The target is hemerythrin from Magelona berkeleyi.

Target sequence: MPSYKCPEPYVWDCSFRTFYQQIDEDHKGLFLATFTVAAFPFSKSALKNLNAVMIQHFVNEENIMKRAEYVGFPEHKKIHDEFLAKLAGFSCPVGQGDIDFAKQWLVDHVKNIDFKYKRQL

Starting nanobody binder, numbered sequentially along the chain: QVQLVESGGALVQPGGSLRLSCAASGFFKPAWASRWYRQAPGKEREWVAGMMINEFASSYEDSVKGRFTISRDDARNTVYLQMNSLKPEDTAVYYCNVQDVTAYWGQGTQVTVSS

A model of the two together, with the target as the first chain:
């Protein structure tokens, strides 16, 4: 799967737009939460918040996919669950490798995986 | 060129207050992250507090939470650390760190909390 360039500064922009308002607003928050951990890798509250907003977003997005009977939902959920398991293993200070992974994962997930459901939800 | 100059360090008694300043010059646009670190004699440098330009929340190391406040004045390109209820264990050289694409460090200002 292609790897996309992470924005610098790490902020959501229109190239990430899915055109689903709730999902796009959630994504803006995920970019902010990820960027905050990257800026303050020693902050336990920043890491706790990233976990919380990611879980809530995945619940929201998965519910939208289920309501639409999106055929890709089971595979998409598996990807979400695997990432949450990885994220749950982060601890402060968050290492640069884990930060780089989270930043790249979110960018690639939105553009490679979330974009598959465009016009289908 | 970018320069960061910390000031405000002093000798104070336990329970006292200080306000540290970090004046920035040579930036073409506002930095997107500002941080304070400190280093006590014989110890590793440790993160104290940080704030993001596009976020209204600040973040603090647990031992200073509730006593220290980070803030910014964008018009003066200055970052502050208000330190209240100071304790001897807060004795350290305090360093400012400011980041846009590149992270920049100041030279430090000495805070000594002693009777």
């Amino acid at each position: 799967m292609p790897s996309y360039k992470c924005p610098e500064p790490y902020v959501w922009d229109c190239s990430f737009r899915t055109f689903y308002q709730q999902i796009d607003e959630d994504h803006k928050g995920l970019f902010l939460a990820t960027f905050t951990v990257a800026a303050f890798p020693f902050s336990k509250s920043a890491l706790k918040n990233l976990n919380a907003v990611m879980i809530q977003h995945f619940v929201n997005e998965e519910n939208i996919m289920k309501r639409a009977e999106y055929v890709g939902f089971p595979e998409h959920k598996k990807i979400h669950d695997e990432f949450l398991a990885k994220l749950a293993g982060f601890s402060c200070p968050v290492g640069q490798g884990d930060i780089d992974f989270a930043k790249q994962w979110l960018v690639d997930h939105v553009k490679n995986i979330d974009f598959k459901y465009k016009r289908q939800l | 060129q970018v320069q960061l100059v910390e000031s405000g360090g002093a000798l104070v008694q336990p329970g006292g207050s200080l306000r540290l300043s970090c004046a920035a010059s040579g930036f073409f646009k506002p930095a997107w992250a500002s941080r304070w670190y400190r280093q006590a004699p014989g110890k590793e440098r440790e993160w104290v507090a940080g704030m993001m330009i596009n976020e209204f929340a600040s973040s603090y190391e647990d031992s200073v939470k509730g006593r220290f406040t980070i803030s910014r004045d964008d018009a003066r390109n200055t970052v502050y650390l208000q330190m209240n209820s100071l304790k001897p264990e807060d004795t350290a050289v305090y360093y400012c760190n400011v980041q846009d694409v590149t992270a920049y460090w100041g030279q430090g200002t000495q805070v000594t909390v002693s009777s």

All structures and binding effects described here come from computation, not from laboratory measurement.

Problem: In the binder's CDR2, G50 grazes target F40 and E55 rests against target L32. Would G50S with E55D strengthen the predicted grip?

Solution: No, the predicted grip weakens, and the variant has no reliable pose. Serine may crowd a space that suits glycine, or the shorter aspartate may lose touch with L32. The starting design remains the current lead.

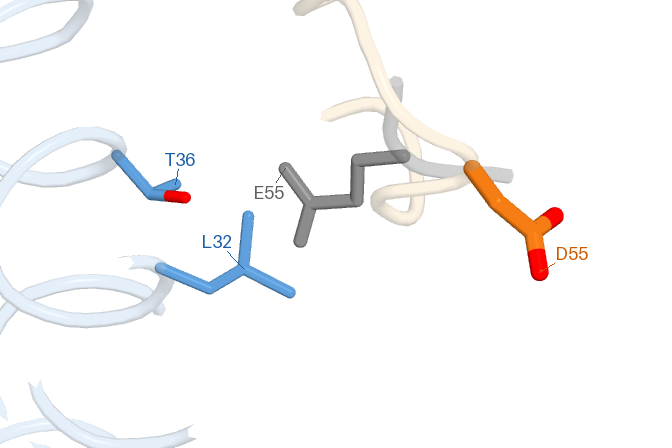
E55D overlaid on the earlier pose near target L32 and T36, with the old side chain gray, the new one orange and target residues blue. The close-ups each come from a single predicted structure, whose polar contacts are dashed; the description keeps to bonds found in a majority of the models.

Problem: In CDR1, A33 lightly touches target A39, while R35 hydrogen-bonds to the A39 backbone and lies against target F40. Identify the impact of A33V with R35K on predicted binding strength.

Solution: Predicted strength falls sharply, and both mutations are dropped. No dependable pose emerges. Lysine keeps the charge but lacks arginine's flat, hydrogen-bonding tip, which could matter here, although the pair does not isolate it.

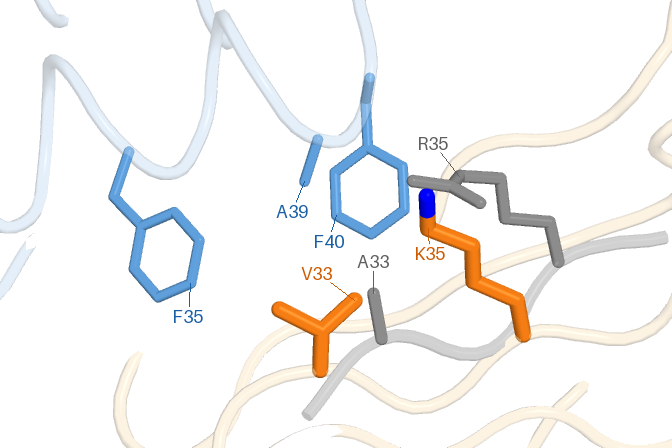
R35K and A33V beside target F35, A39 and F40.

Problem: M51 in CDR2 only brushes target F40. Is the M51V variant predicted to bind more tightly than the current lead?

Solution: Yes, it is predicted to bind more tightly, and V51 is kept. Its contact with F40 is just as faint, so the contacts do not explain the gain. A compact, branched side chain may steady the strand beneath the loop.

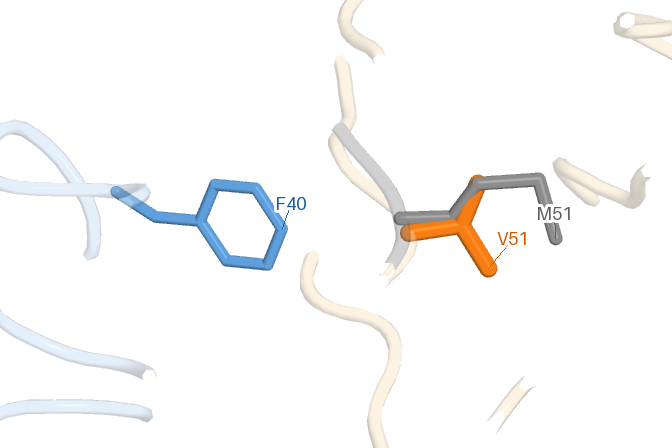
M51V near target F40.

Problem: Binder G50 sits at the edge of target F40. Would G50D strengthen the modelled grip?

Solution: No, the modelled grip is far weaker, with no convincing pose, so glycine stays. Aspartate puts bulk and charge beside an aromatic ring. Since the variant carrying serine also lost ground, lack of room is a plausible cause.

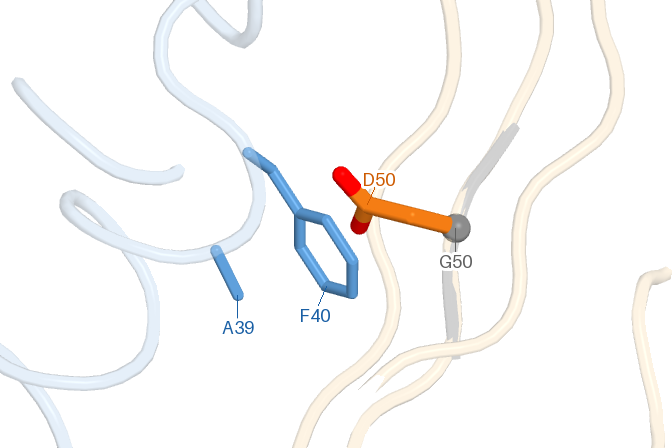
G50D overlaid on the earlier pose near target A39 and F40.

Problem: A57 in CDR2 makes glancing contact with target T36 and F40. Identify the impact of A57V on computed binding strength.

Solution: Computed strength increases, and V57 joins the current lead. Valine also reaches lightly to target L32, while binder W32, M52 and E55 settle against target E8, T36 and L32, respectively. The extra nonpolar bulk probably seats the loop better along the helix.

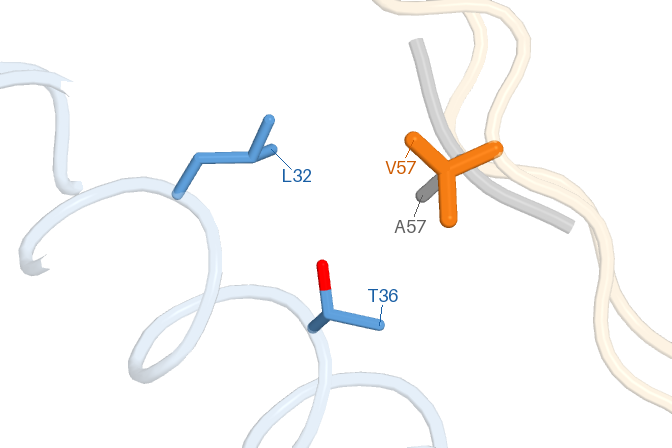
A57V beside target L32 and T36.

Problem: In CDR2, M52 covers target F35, T36, A39 and F40, whereas F56 has no lasting target contact. Is the variant with M52I and F56N predicted to bind more tightly?

Solution: No, predicted binding is much weaker, and the pair is discarded. Without a reliable pose the cause is uncertain. Isoleucine reshapes a central contact, and losing the ring at 56 could unsettle the loop.

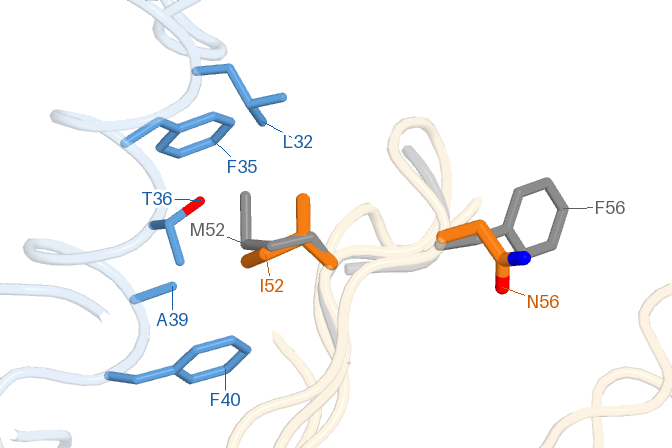
M52I and F56N overlaid on the earlier pose near target L32, F35, T36, A39 and F40.

Problem: Binder M52 lies across the largely nonpolar patch of target F35, T36, A39 and F40. Would M52F strengthen the predicted grip?

Solution: No, the predicted grip weakens greatly, and methionine stays. No trustworthy pose is found. Phenylalanine is suitably hydrophobic, but its rigid ring is probably too broad for the space.

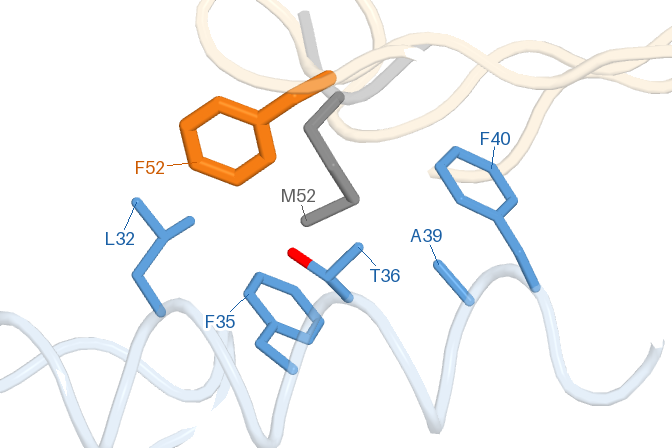
M52F overlaid on the earlier pose near target L32, F35, T36, A39 and F40.

Problem: Binder M52 contacts that same patch, and nearby N54 has no steady target partner. Identify the impact of M52I with N54R on modelled binding strength.

Solution: Modelled strength increases, and both mutations are kept. I52 holds target F35, T36 and F40 but gives up A39, R54 grazes target V11, and binder W32 loses its packing on F35. Neither mutation can take sole credit. Isoleucine evidently can fit, which points to F56N as the likelier problem in the earlier pair.

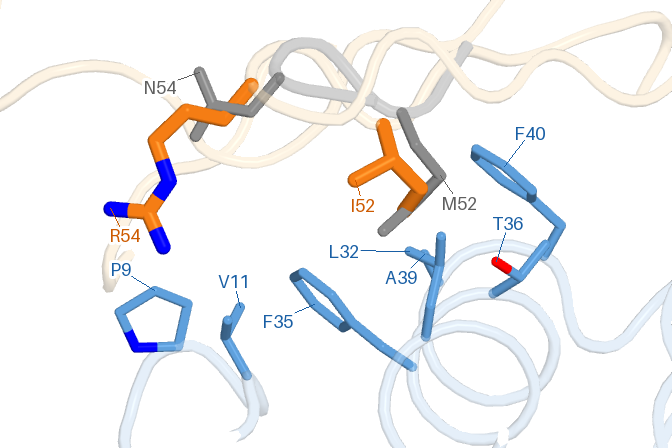
M52I and N54R near target V11, F35, T36 and F40.

Problem: Binder G50 skims target F40, I52 meets F35, T36 and F40, and E55 leans on L32. Binder S59 touches F40 and hydrogen-bonds to target S43 and S45. Is the variant with G50A, I52L, E55R and S59V predicted to bind more tightly?

Solution: No, predicted binding is far weaker, no credible pose remains, and the current lead stands. Valine cannot make serine's side-chain hydrogen bonds, and alanine may crowd position 50, but the individual effects cannot be separated.

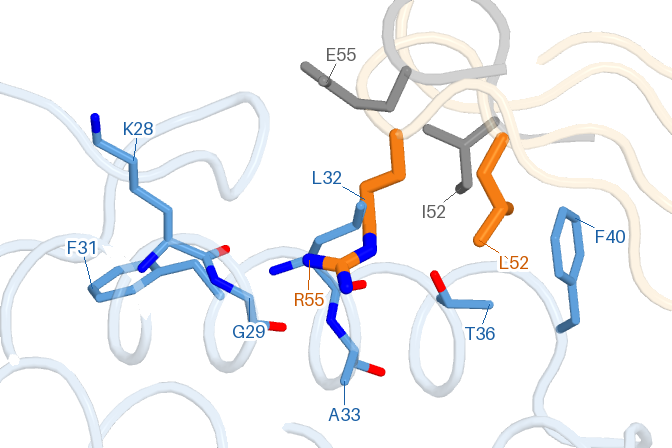
E55R and I52L overlaid on the earlier pose near target L32, T36 and F40.

Problem: D100 in CDR3 makes no consistent contact with the target. Would D100S strengthen the computed grip?

Solution: Yes, computed binding strengthens, and S100 is carried forward. Serine has no steady contact either, so the contacts offer no explanation. Removing a negative charge might ease longer-range repulsion or alter the loop's shape.

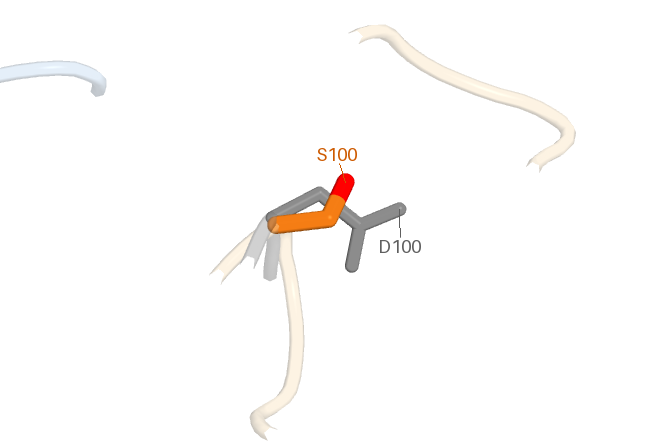
D100S, with no target residue close enough to be drawn.

Problem: Binder I52 nestles against target F35, T36 and F40. Identify the impact of I52F on predicted binding strength.

Solution: Predicted strength drops steeply, with no dependable pose, and isoleucine is retained. Phenylalanine has now fared poorly in place of both methionine and isoleucine, suggesting that this site prefers an aliphatic chain to a ring.

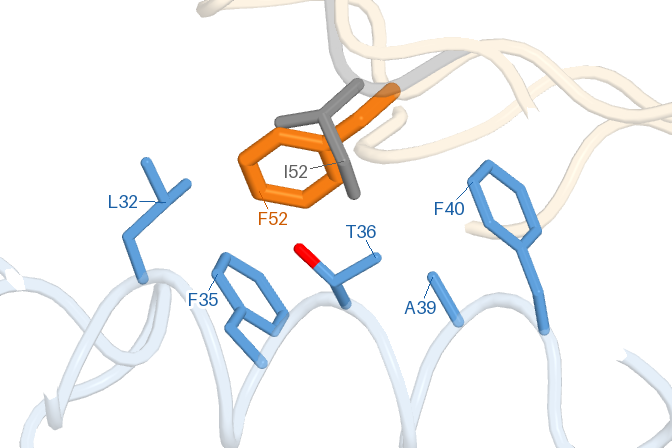
I52F beside target L32, F35, T36, A39 and F40.

Problem: Binder S59 rests on target F40 and hydrogen-bonds to the target's loop residues S43 and S45. Is the S59L variant predicted to bind more tightly?

Solution: No, predicted binding is much weaker, so serine stays. Leucine contacts T36 and F40, but both hydrogen bonds vanish, as does the salt bridge from binder D62 to target K44. Added nonpolar contact apparently cannot replace these polar links.

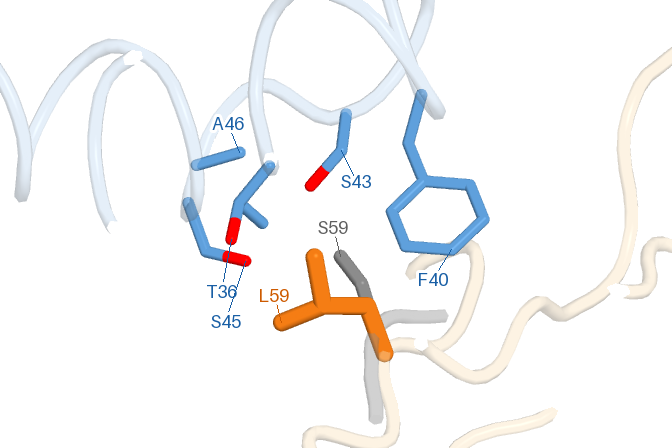
S59L near target T36, F40, S43 and S45.

Problem: Binder R35 hydrogen-bonds to the backbone of target A39 and lies on F40, which binder V51 just brushes. Would R35E with V51W strengthen the modelled grip?

Solution: No, the modelled grip weakens severely, and neither is kept. E35 still meets F40 but loses the hydrogen bond, W51 only skims F40, and the salt bridge to target K44 breaks. Binder A33 gains contact with F40, I52 with A39, and Q99 bonds to the A39 backbone, yet these do not compensate. Glutamate's inability to donate a hydrogen bond may contribute.

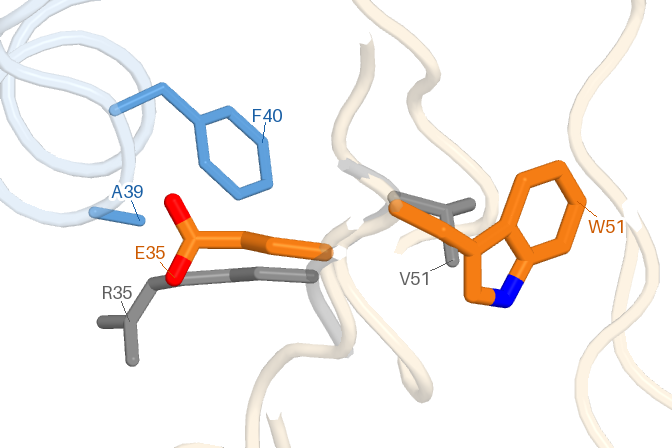
R35E and V51W near target A39 and F40.

Problem: In the current lead, binder V57 presses against target L32. Identify the impact of V57S on computed binding strength.

Solution: Computed strength decreases sharply, and valine remains. Serine leaves L32 and only grazes T36 and F40, although binder I52 picks up target A39. Valine outperforms both alanine and serine, probably because its branched, nonpolar side chain can reach the leucine.

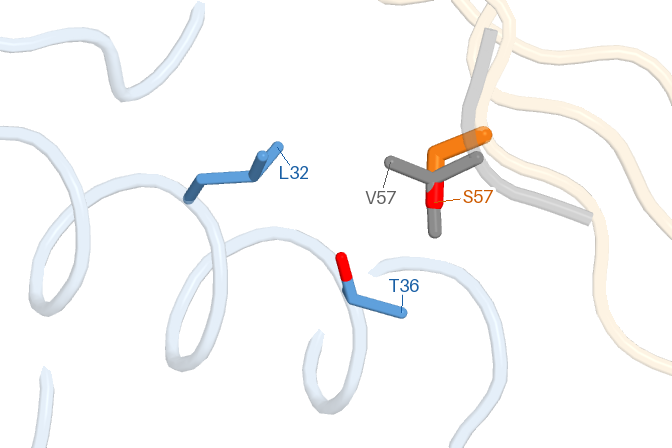
V57S beside target L32 and T36.

Problem: Binder V51 has only marginal contact with target F40. Is the variant with V51W alone predicted to bind more tightly?

Solution: No, predicted binding is far weaker, and V51 stays. Tryptophan adds nothing against F40. Binder I52 gains target A39, but W32 loses target E8 and D62 loses target K44. The large ring may distort the binding face, and this mutation alone could account for the loss seen alongside R35E.

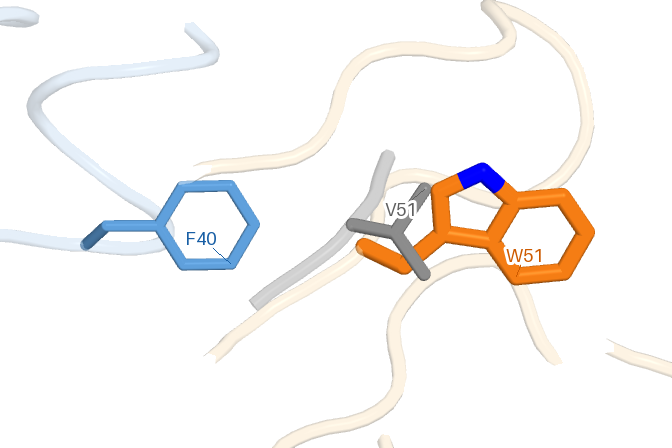
V51W near target F40.

Problem: Binder A33 grazes target A39 and F40, E55 rests on L32, S58 has no stable contact, and V101 in CDR3 brushes target E8. Would A33V, E55H, S58I and V101K together strengthen the predicted grip?

Solution: Yes, predicted binding strengthens, and all four are kept. V33 now sits firmly against target F35, A39 and F40, and H55 spans V11 and L32. I58 makes no steady contact, and K101 only brushes E8. Fuller coverage of the nonpolar surface is a likely reason, though no mutation is isolated. Valine's fit at 33 makes R35K the stronger suspect in their earlier pairing.

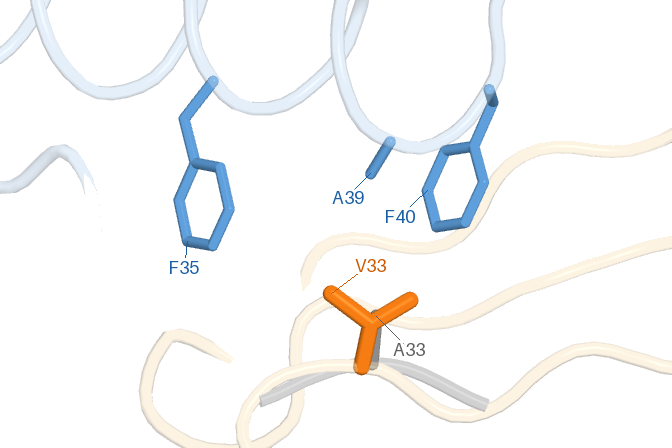
A33V beside target F35, A39 and F40.

This variant is the best overall, with a confidently modelled interface and far stronger predicted binding than the start. It carries A33V, M51V, M52I, N54R, E55H, A57V, S58I, D100S and V101K.

Final binder sequence: QVQLVESGGALVQPGGSLRLSCAASGFFKPAWVSRWYRQAPGKEREWVAGVIIRHFVISYEDSVKGRFTISRDDARNTVYLQMNSLKPEDTAVYYCNVQSKTAYWGQGTQVTVSS

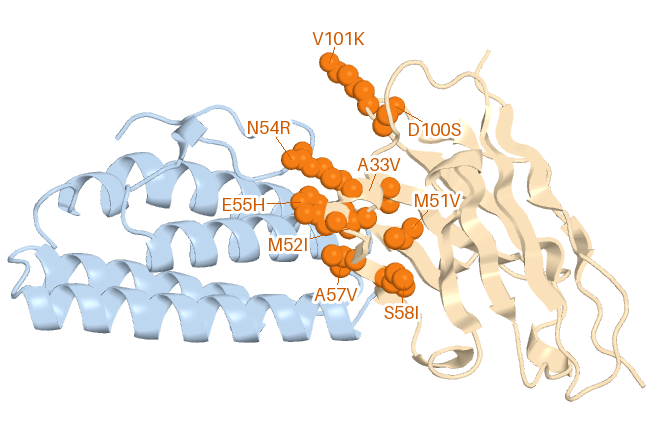
The final complex, with the target pale blue, the binder pale orange and side chains that differ from the start as orange spheres.

The predictions favor a binder that covers the target's helical patch of L32, F35, A39 and F40 with moderately sized side chains. Binder V33 and I52 meet F35 and F40, V57 supplies nonpolar contact with L32, and H55 extends to V11. Tryptophans flank this center, with binder W32 on target E8 and P9, and framework W47 on F40, F42 and S43.

They also favor keeping the polar anchors: arginine at binder 35 for the A39 backbone, a small hydroxyl side chain at 59 for S43, and framework D62 for K44. Binder position 50 does best as glycine, 51 as compact valine, and 100 as serine rather than aspartate. The changes to avoid are phenylalanine at 52, tryptophan at 51, aspartate and probably any side chain at 50, serine at 57, and nonpolar bulk at 59.